The target, a DUF2693 domain-containing protein, offers the binder a surface made of three neighbouring parts: an acidic helix carrying Glu23, Asp26, Thr27 and Glu30; an edge strand running from Leu97 to Ala101; and the loop from Glu15 to Thr20, with Asp18 and Met19 near its end. The binder is a nanobody, which reaches this surface through its three variable loops, CDR1 to CDR3. Residues are numbered sequentially along each chain.

Target sequence: MNHFNQGIFEVNIMEKIDMTYQEIVDTLREGVVNLSFTKVKDGAVREMRATLVSDQIPSEKMPKTDSNANLEKNQLAVRVFDLDVQDWRSFRVDSLLTFNAV

Starting nanobody: QVQLQESGGGLVQAGGSLRLSCTVSGRISTVLILGWFRQAAGKGREFVAAMRWKSDRTYHTDSVKGRFTISKDSAKNTMYLQMNSLKPEDTAVYYCAHSNSLEGVGLPEMYINWGQGTQVTVSS

Backbone model:
Amino acid sequence: MNHFNQGIFEVNIMEKIDMTYQEIVDTLREGVVNLSFTKVKDGAVREMRATLVSDQIPSEKMPKTDSNANLEKNQLAVRVFDLDVQDWRSFRVDSLLTFNAV
Amino acid sequence: QVQLQESGGGLVQAGGSLRLSCTVSGRISTVLILGWFRQAAGKGREFVAAMRWKSDRTYHTDSVKGRFTISKDSAKNTMYLQMNSLKPEDTAVYYCAHSNSLEGVGLPEMYINWGQGTQVTVSS
Repeated sequence: MNHFNQGIFEVNIMEKIDMTYQEIVDTLREGVVNLSFTKVKDGAVREMRATLVSDQIPSEKMPKTDSNANLEKNQLAVRVFDLDVQDWRSFRVDSLLTFNAV
Repeated sequence: QVQLQESGGGLVQAGGSLRLSCTVSGRISTVLILGWFRQAAGKGREFVAAMRWKSDRTYHTDSVKGRFTISKDSAKNTMYLQMNSLKPEDTAVYYCAHSNSLEGVGLPEMYINWGQGTQVTVSS
């Protein structure tokens, strides 16, 4: 159930997306995603244009091994290339707010 | 672009069954949700069921729960709608559609491309 949009001071708690790790990574490996998540430290929302498609990532930035190889074991976080800052970033699966394949 | 093609519609007696298919092609990487909608004569498009393309999560409107089952064959890029215990009020043109977002699964305006539709007619 979404929260109301009224002018009341009560903070609208954005509902987190119930996506699995595999759904997220499979989509990122196929193309670019516009996503947002809450940061663990302060709860602020970060937006990112992200991908895992090798053709979209500068060759000098490519890791020697799959960036998600160790994360796949517990499936708590995803490491992804942020196309706007041109560098790698991670987010927790349970922090994801929006996820739009582009 | 994403292309969608429905098939499997037809005429069936009340209580009967039909299975609809929706074959997906094109830019499949943008498909997160595939949905079934229906439109009866003189009415708007009504949400029936949907599923996440990259998981097993499904959604059904209340009036079809227990009677309709949505499934997929990923190797064939095909979604199915198994319709059992059909009623005359299920008569409609059935459409499949896709969304690149998980928001508003039951809202037609969230869906980007639509198939041409397949007629389902349930006689009493």

In the starting model, Arg52, Lys54 and Arg57 of CDR2 formed salt bridges with Glu23, Glu30 and Asp18 respectively. Leu32 of CDR1 lay against Thr27, Phe99 and Ala101, while Asn100 of CDR3 bonded to the strand at Ala101. Structures and outcomes alike are a prediction model's reading of the interface; none was measured in a laboratory.

## L32V + R52M + R57G

This mutant shortened Leu32 in CDR1 and replaced the CDR2 arginines at 52 and 57. Computed binding went down sharply, and the starting design remained the current lead. Arg52 had paired with target Glu23 and bonded to the backbone of Asp18, which Arg57 also engaged through a salt bridge. The model settled on no reliable arrangement for the mutant. Loss of positive charge opposite acidic residues may have contributed, but the changes were not separated.

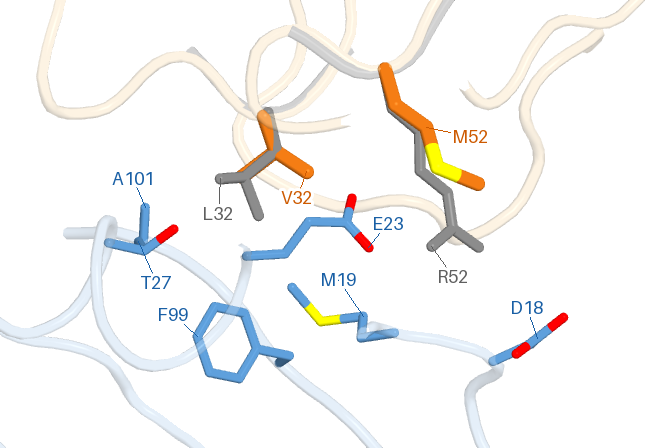
L32V and R52M are shown with the new side chains in orange, the old ones in gray and target residues Asp18, Met19, Glu23, Thr27, Phe99 and Ala101 in blue, the mutant being laid onto the earlier pose. Throughout, dashed lines are the polar contacts of just the one model drawn; only those that persist from model to model count as bonds in the text.

## N100T

Here the change was to Asn100, the CDR3 residue beside the target's edge strand. Computed binding went down, so asparagine was kept. Thr100 still touched Ala101 and kept the bond between the two backbones, but the asparagine side chain's own bond to the Ala101 backbone was gone. That lost polar contact may explain part of the decline, even though Arg27 gained a bond to the backbone of Val102.

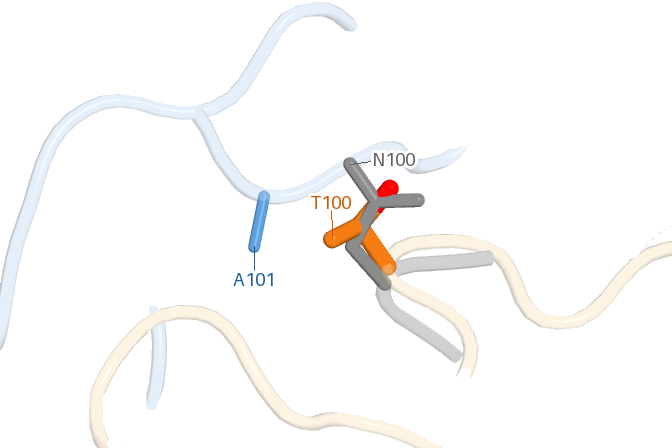
N100T is shown beside target Ala101.

## S29H

Ser29 sits in CDR1, against target Glu30. Changing it to histidine left computed binding about the same, and serine stayed in the current lead. His29 kept the contact with Glu30 and added a side-chain hydrogen bond to the backbone of Val102. The larger polar side chain was evidently tolerated in the model, but the extra bond brought no predicted gain.

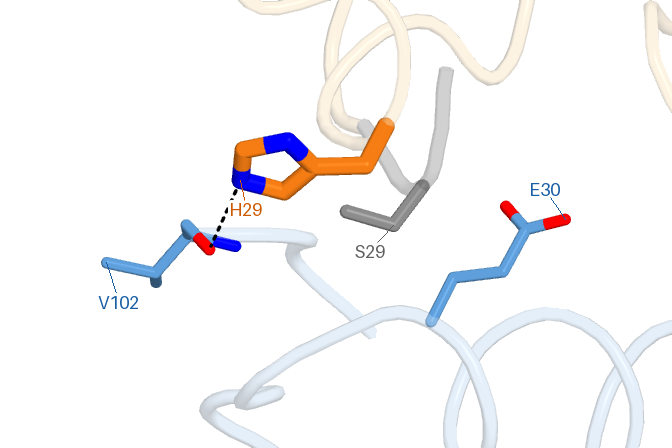
S29H is shown with target residues Glu30 and Val102.

## I33A

This mutant trimmed Ile33, a CDR1 residue with no steady target contact. Computed binding went up, and I33A was carried forward in a new current lead. Ala33 did not touch the target either, but the predicted pose shifted: Arg27 now bonded to the backbone of Val102, and Thr30 packed against the same residue. The smaller side chain may have let the binder settle differently, an indirect effect that the contacts cannot prove.

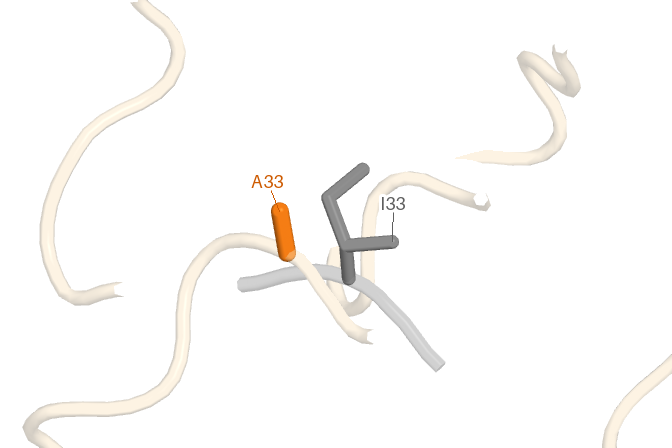
I33A is shown at a position with no target residue close enough to be drawn.

## S29G

Position 29 was revisited, this time with glycine. Computed binding went down, and Ser29 remained. Without a side chain, the residue kept only a marginal contact with Glu30, and nearby Leu32 lost its contact with Ala101. The result suggests that some side chain was useful here, which also fits the unchanged outcome with histidine.

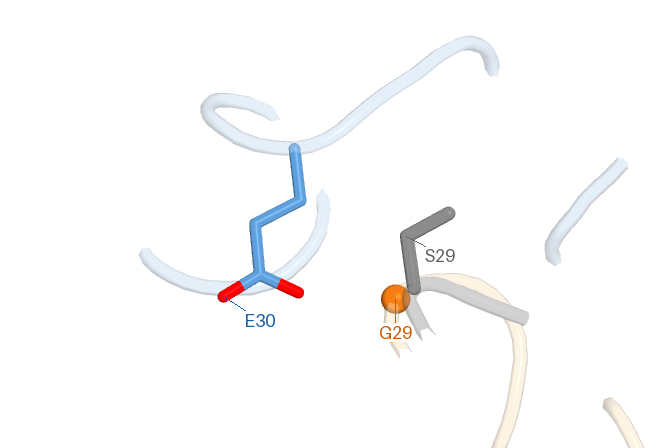
S29G is shown beside target Glu30.

## R27K

In the current lead, Arg27 of CDR1 reached the backbone of target Val102 at the end of the strand. Its replacement by lysine made no real difference to computed binding, and arginine was retained. Lys27 made the same hydrogen bond. Both side chains are long and positively charged, which probably accounts for the even result.

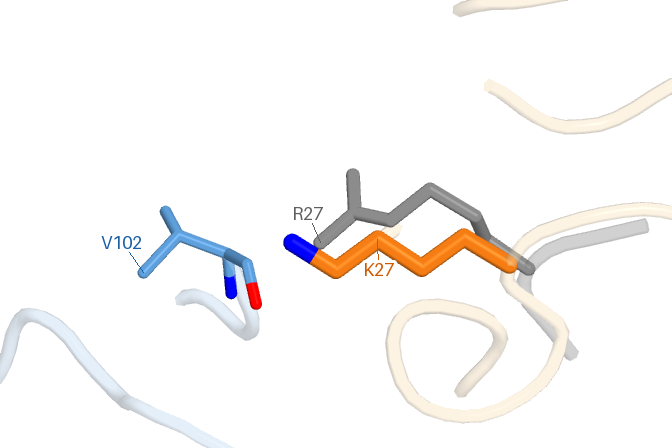
R27K is shown with target Val102.

## T30L + L32F + S55K

Two CDR1 residues and one from CDR2 changed together. A large fall in computed binding followed, and none of the changes was kept. Before them, Thr30 packed on Val102, Leu32 on Thr27, Phe99 and Ala101, and Ser55 both touched and hydrogen-bonded to Glu23. Afterward the model gave no dependable placement. All the new side chains were larger, so crowding is a possible cause, but no single change can be blamed.

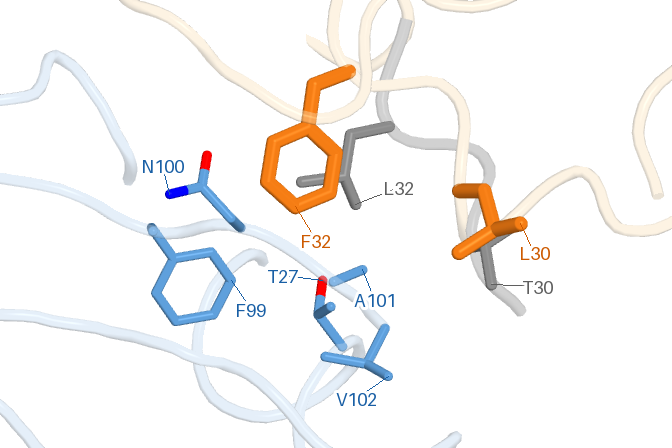
T30L and L32F are shown with target residues Thr27, Phe99, Asn100, Ala101 and Val102.

## Y59H

Tyr59 lies in CDR2 and, in the current lead, had no steady contact with the target. Histidine there left computed binding essentially level; tyrosine stayed. His59 made no steady contact either. With the side chain outside the working interface, exchanging one aromatic ring for a smaller, more polar one had little visible consequence.

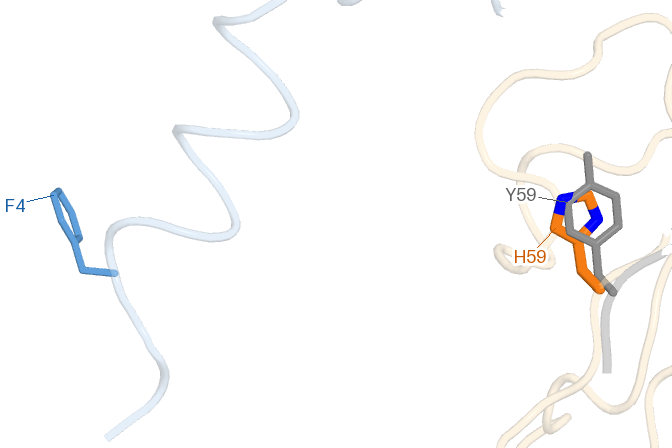
Y59H is shown with target Phe4, the nearest residue drawn.

## S101F

Ser101, in CDR3, made only marginal contact with Phe99 and Asn100 of the target strand. The change to phenylalanine sent computed binding down and was dropped. Phe101 did pack on Asn100, and Leu102 gained contacts with Glu23 and Phe99. Yet the pose shifted, costing Ser29 its contact with Glu30, Thr30 its contact with Val102 and Leu102 its contact with Met19. The bulk of the new ring may have forced this rearrangement.

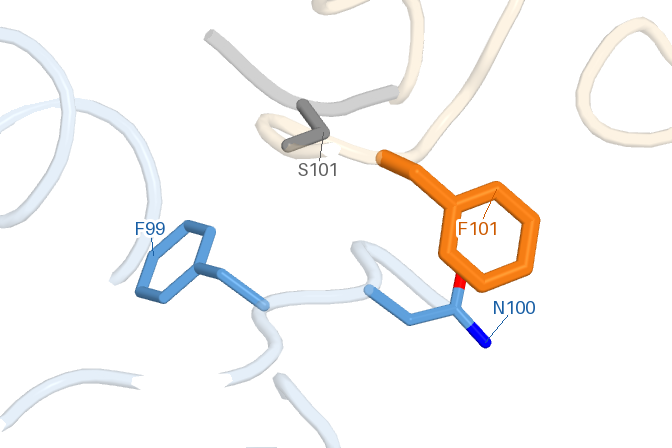
S101F is shown with target residues Phe99 and Asn100.

## S55G + R57H + L107F

This mutant altered two CDR2 positions and Leu107 in CDR3. Computed binding went down, leaving the current lead as it was. Gly55 lost the serine's hydrogen bond to Glu23, and His57 no longer held Asp18 as Arg57 had. Phe107 found a new contact with target Phe9, and the pose moved. Weaker polar and charged contacts could explain the loss, although the combination hides each share.

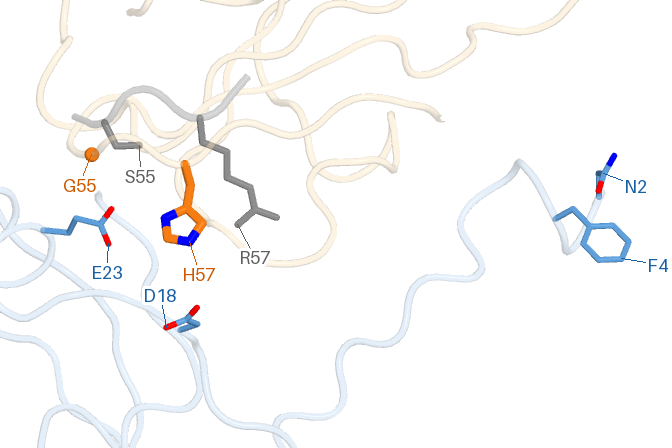
S55G and R57H are shown with target residues Asn2, Phe4, Asp18 and Glu23.

## R52I + K54G + G106P

Two basic CDR2 residues and a CDR3 glycine were replaced. Computed binding dropped by a wide margin, and the current lead stood. Arg52 had engaged Asp18 and Glu23, and Lys54 had touched Thr27 and paired with Glu30; Gly106 had no steady contact. No trustworthy pose emerged for the mutant. Removing positive charge from an acidic surface is a plausible cause, but proline's rigidity in the loop could also have mattered.

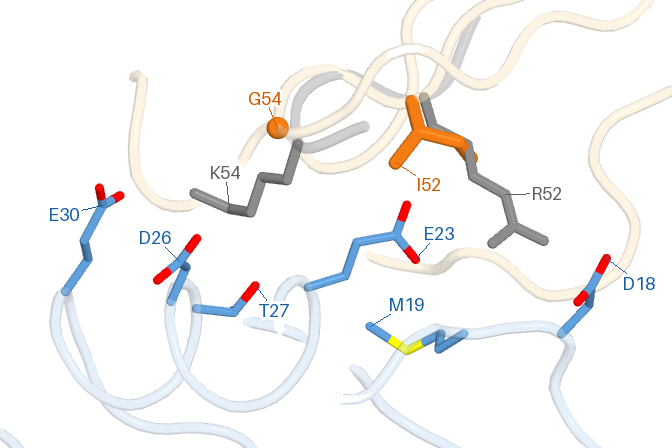
R52I and K54G are shown with target residues Asp18, Met19, Glu23, Asp26, Thr27 and Glu30.

## N100H

Asn100 was tested again, with histidine in its place. Computed binding went down by a large amount, so asparagine stayed. His100 nevertheless kept every listed contact with Ala101: the packing, the bond between backbones and the side-chain bond to the backbone. The contacts therefore do not explain the result, and they caution against crediting asparagine's value to its hydrogen bond alone.

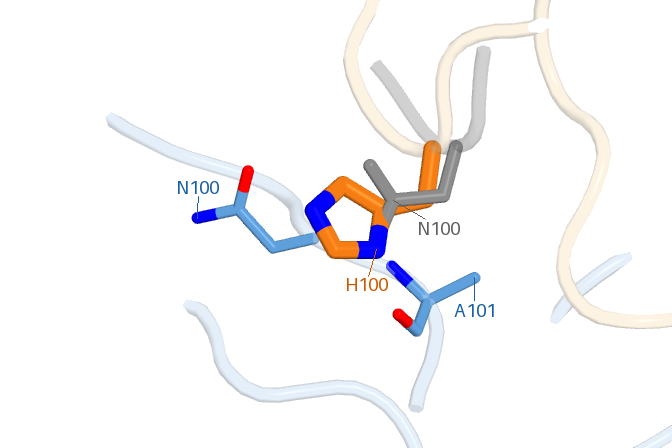
N100H is shown with target residues Asn100 and Ala101.

## L102G

Leu102, in CDR3, packed on target Met19. With glycine there, computed binding went up, and L102G joined I33A in the current lead. The pose shifted so that Gly102 formed backbone hydrogen bonds with Asp18 and Phe99, while Leu32 took up contact with Met19. Arg52 exchanged Glu23 for Asp18 as its salt-bridge partner, and Ser29 lost Glu30. Having no side chain probably let the loop lie closer to the target.

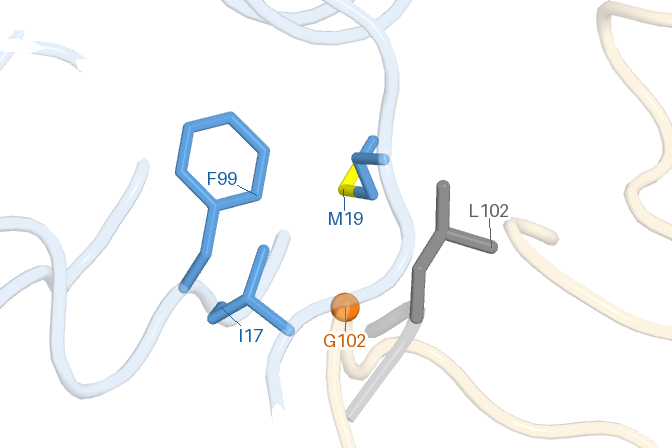
L102G is shown with target residues Ile17, Met19 and Phe99, the old binder being laid onto the new pose.

## K54L

Lys54 of CDR2 packed on Thr27 and formed a salt bridge with Glu30. Its change to leucine left computed binding about where it was, and lysine was kept. Leu54 gave up those contacts and packed on Glu23 instead. The lost charge pair evidently was not decisive in this setting; why the exchange came out even is not clear from the contacts.

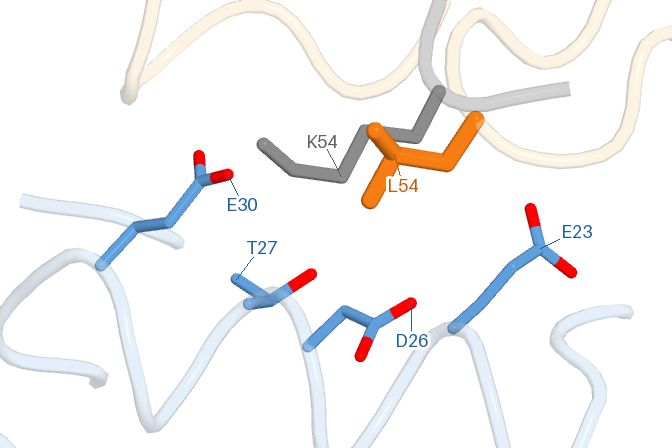
K54L is shown with target residues Glu23, Asp26, Thr27 and Glu30.

## G106A

Gly106, in CDR3, came only marginally close to target Met14. Alanine at this position produced no clear movement in computed binding, and glycine remained. Ala106 packed on Met14, and neighbouring Gly104 gained a backbone bond to the same residue. The added methyl group is small, so its modest contact may simply have been worth little.

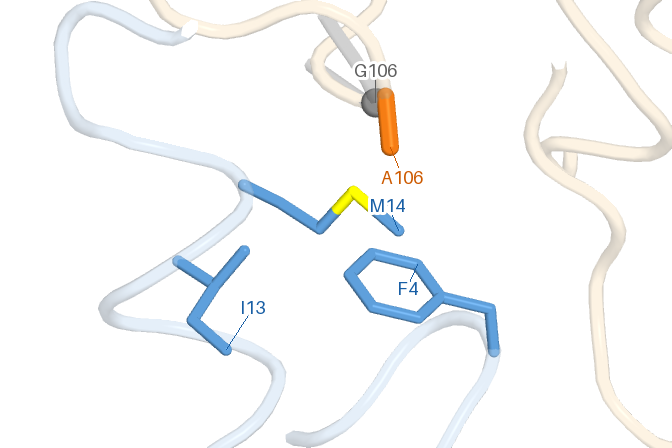
G106A is shown with target residues Phe4, Ile13 and Met14.

## W53R + E103F + G106L

One CDR2 residue and two from CDR3 changed together. Computed binding went up, and all of the changes entered the current lead. Trp53 had made no steady contact, whereas Arg53 formed a salt bridge with Glu30. Glu103 had touched Lys16, Ile17 and Thr98; Phe103 spread across Glu15 to Ile17 and Leu96 to Phe99. Leu106 made no steady contact. Opposite charge at 53 and a broad aromatic surface at 103 are likely contributors, but their shares were not isolated. The gains outweighed losses that included the Arg57 salt bridge with Asp18.

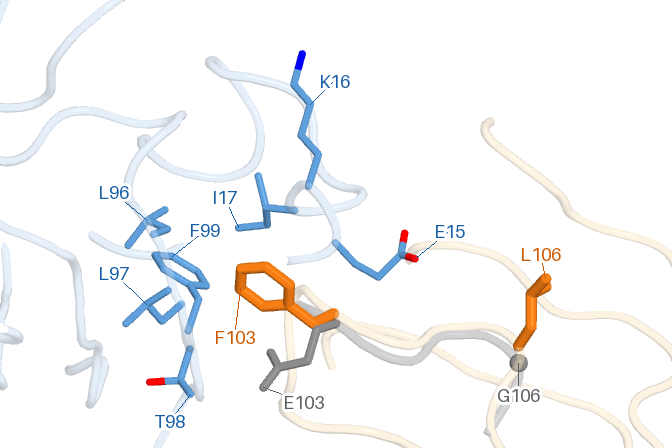
E103F and G106L are shown with target residues Glu15, Lys16, Ile17, Leu96, Leu97, Thr98 and Phe99.

## G102L

This mutant returned leucine to position 102, now in the altered surroundings. Computed binding went down steeply, and glycine was retained. Leu102 packed on Met19, Glu23 and Phe99 and kept the backbone bond to Phe99, but the one to Asp18 disappeared. Arg52 also traded its Asp18 salt bridge for Glu23, and Leu32 lost Met19. The leucine side chain probably took space that the closer backbone contact needed.

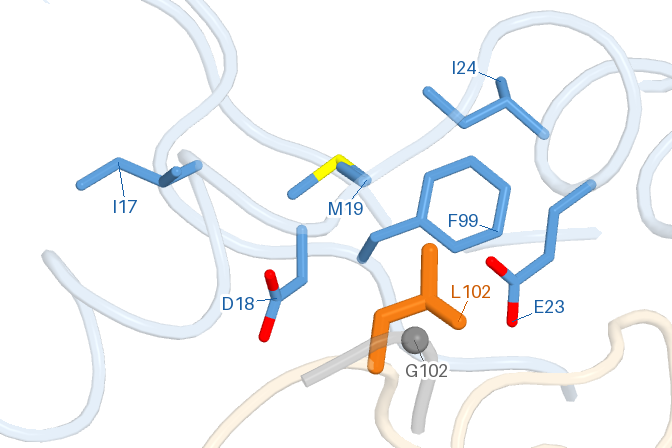
G102L is shown with target residues Ile17, Asp18, Met19, Glu23, Ile24 and Phe99.

## The final design

The overall best was the current lead carrying I33A + L102G + W53R + E103F + G106L. Its computed binding was far above that of the starting nanobody, and its predicted interface was confident.

Final nanobody: QVQLQESGGGLVQAGGSLRLSCTVSGRISTVLALGWFRQAAGKGREFVAAMRRKSDRTYHTDSVKGRFTISKDSAKNTMYLQMNSLKPEDTAVYYCAHSNSGFGVLLPEMYINWGQGTQVTVSS

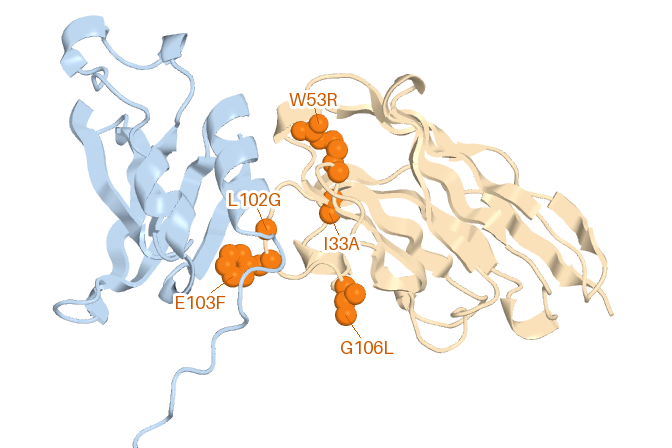
The whole final complex is shown with the target in pale blue, the binder in pale orange and the side chains that differ from the start as orange spheres.

## What this target wants from a binder

The predictions favored positive charge facing the acidic helix and Asp18. Arg52 and Arg53 filled that role in the final model, though both positions were tested only in combinations. Lys54 also paired with Glu30, but leucine did as well there. At position 27, either arginine or lysine served to reach Val102.

Along the strand, Asn100 was the best residue tried, for reasons the contacts only partly show. Position 102 favored glycine, whose backbone could bond to Asp18 and Phe99; leucine did worse in both settings. Position 103 appeared to suit a broad aromatic side chain over the loop and strand, with the doubt that E103F arrived alongside other changes.

In CDR1, Leu32 supplied greasy contact with Thr27, Phe99 and Ala101, position 29 favored a small or polar side chain over none, and position 33 favored alanine over isoleucine. The predictions advise against phenylalanine at 101 and against stripping several basic CDR2 residues at once. They also favor keeping Ser55, which bonds to Glu23, although its replacements were never tested alone.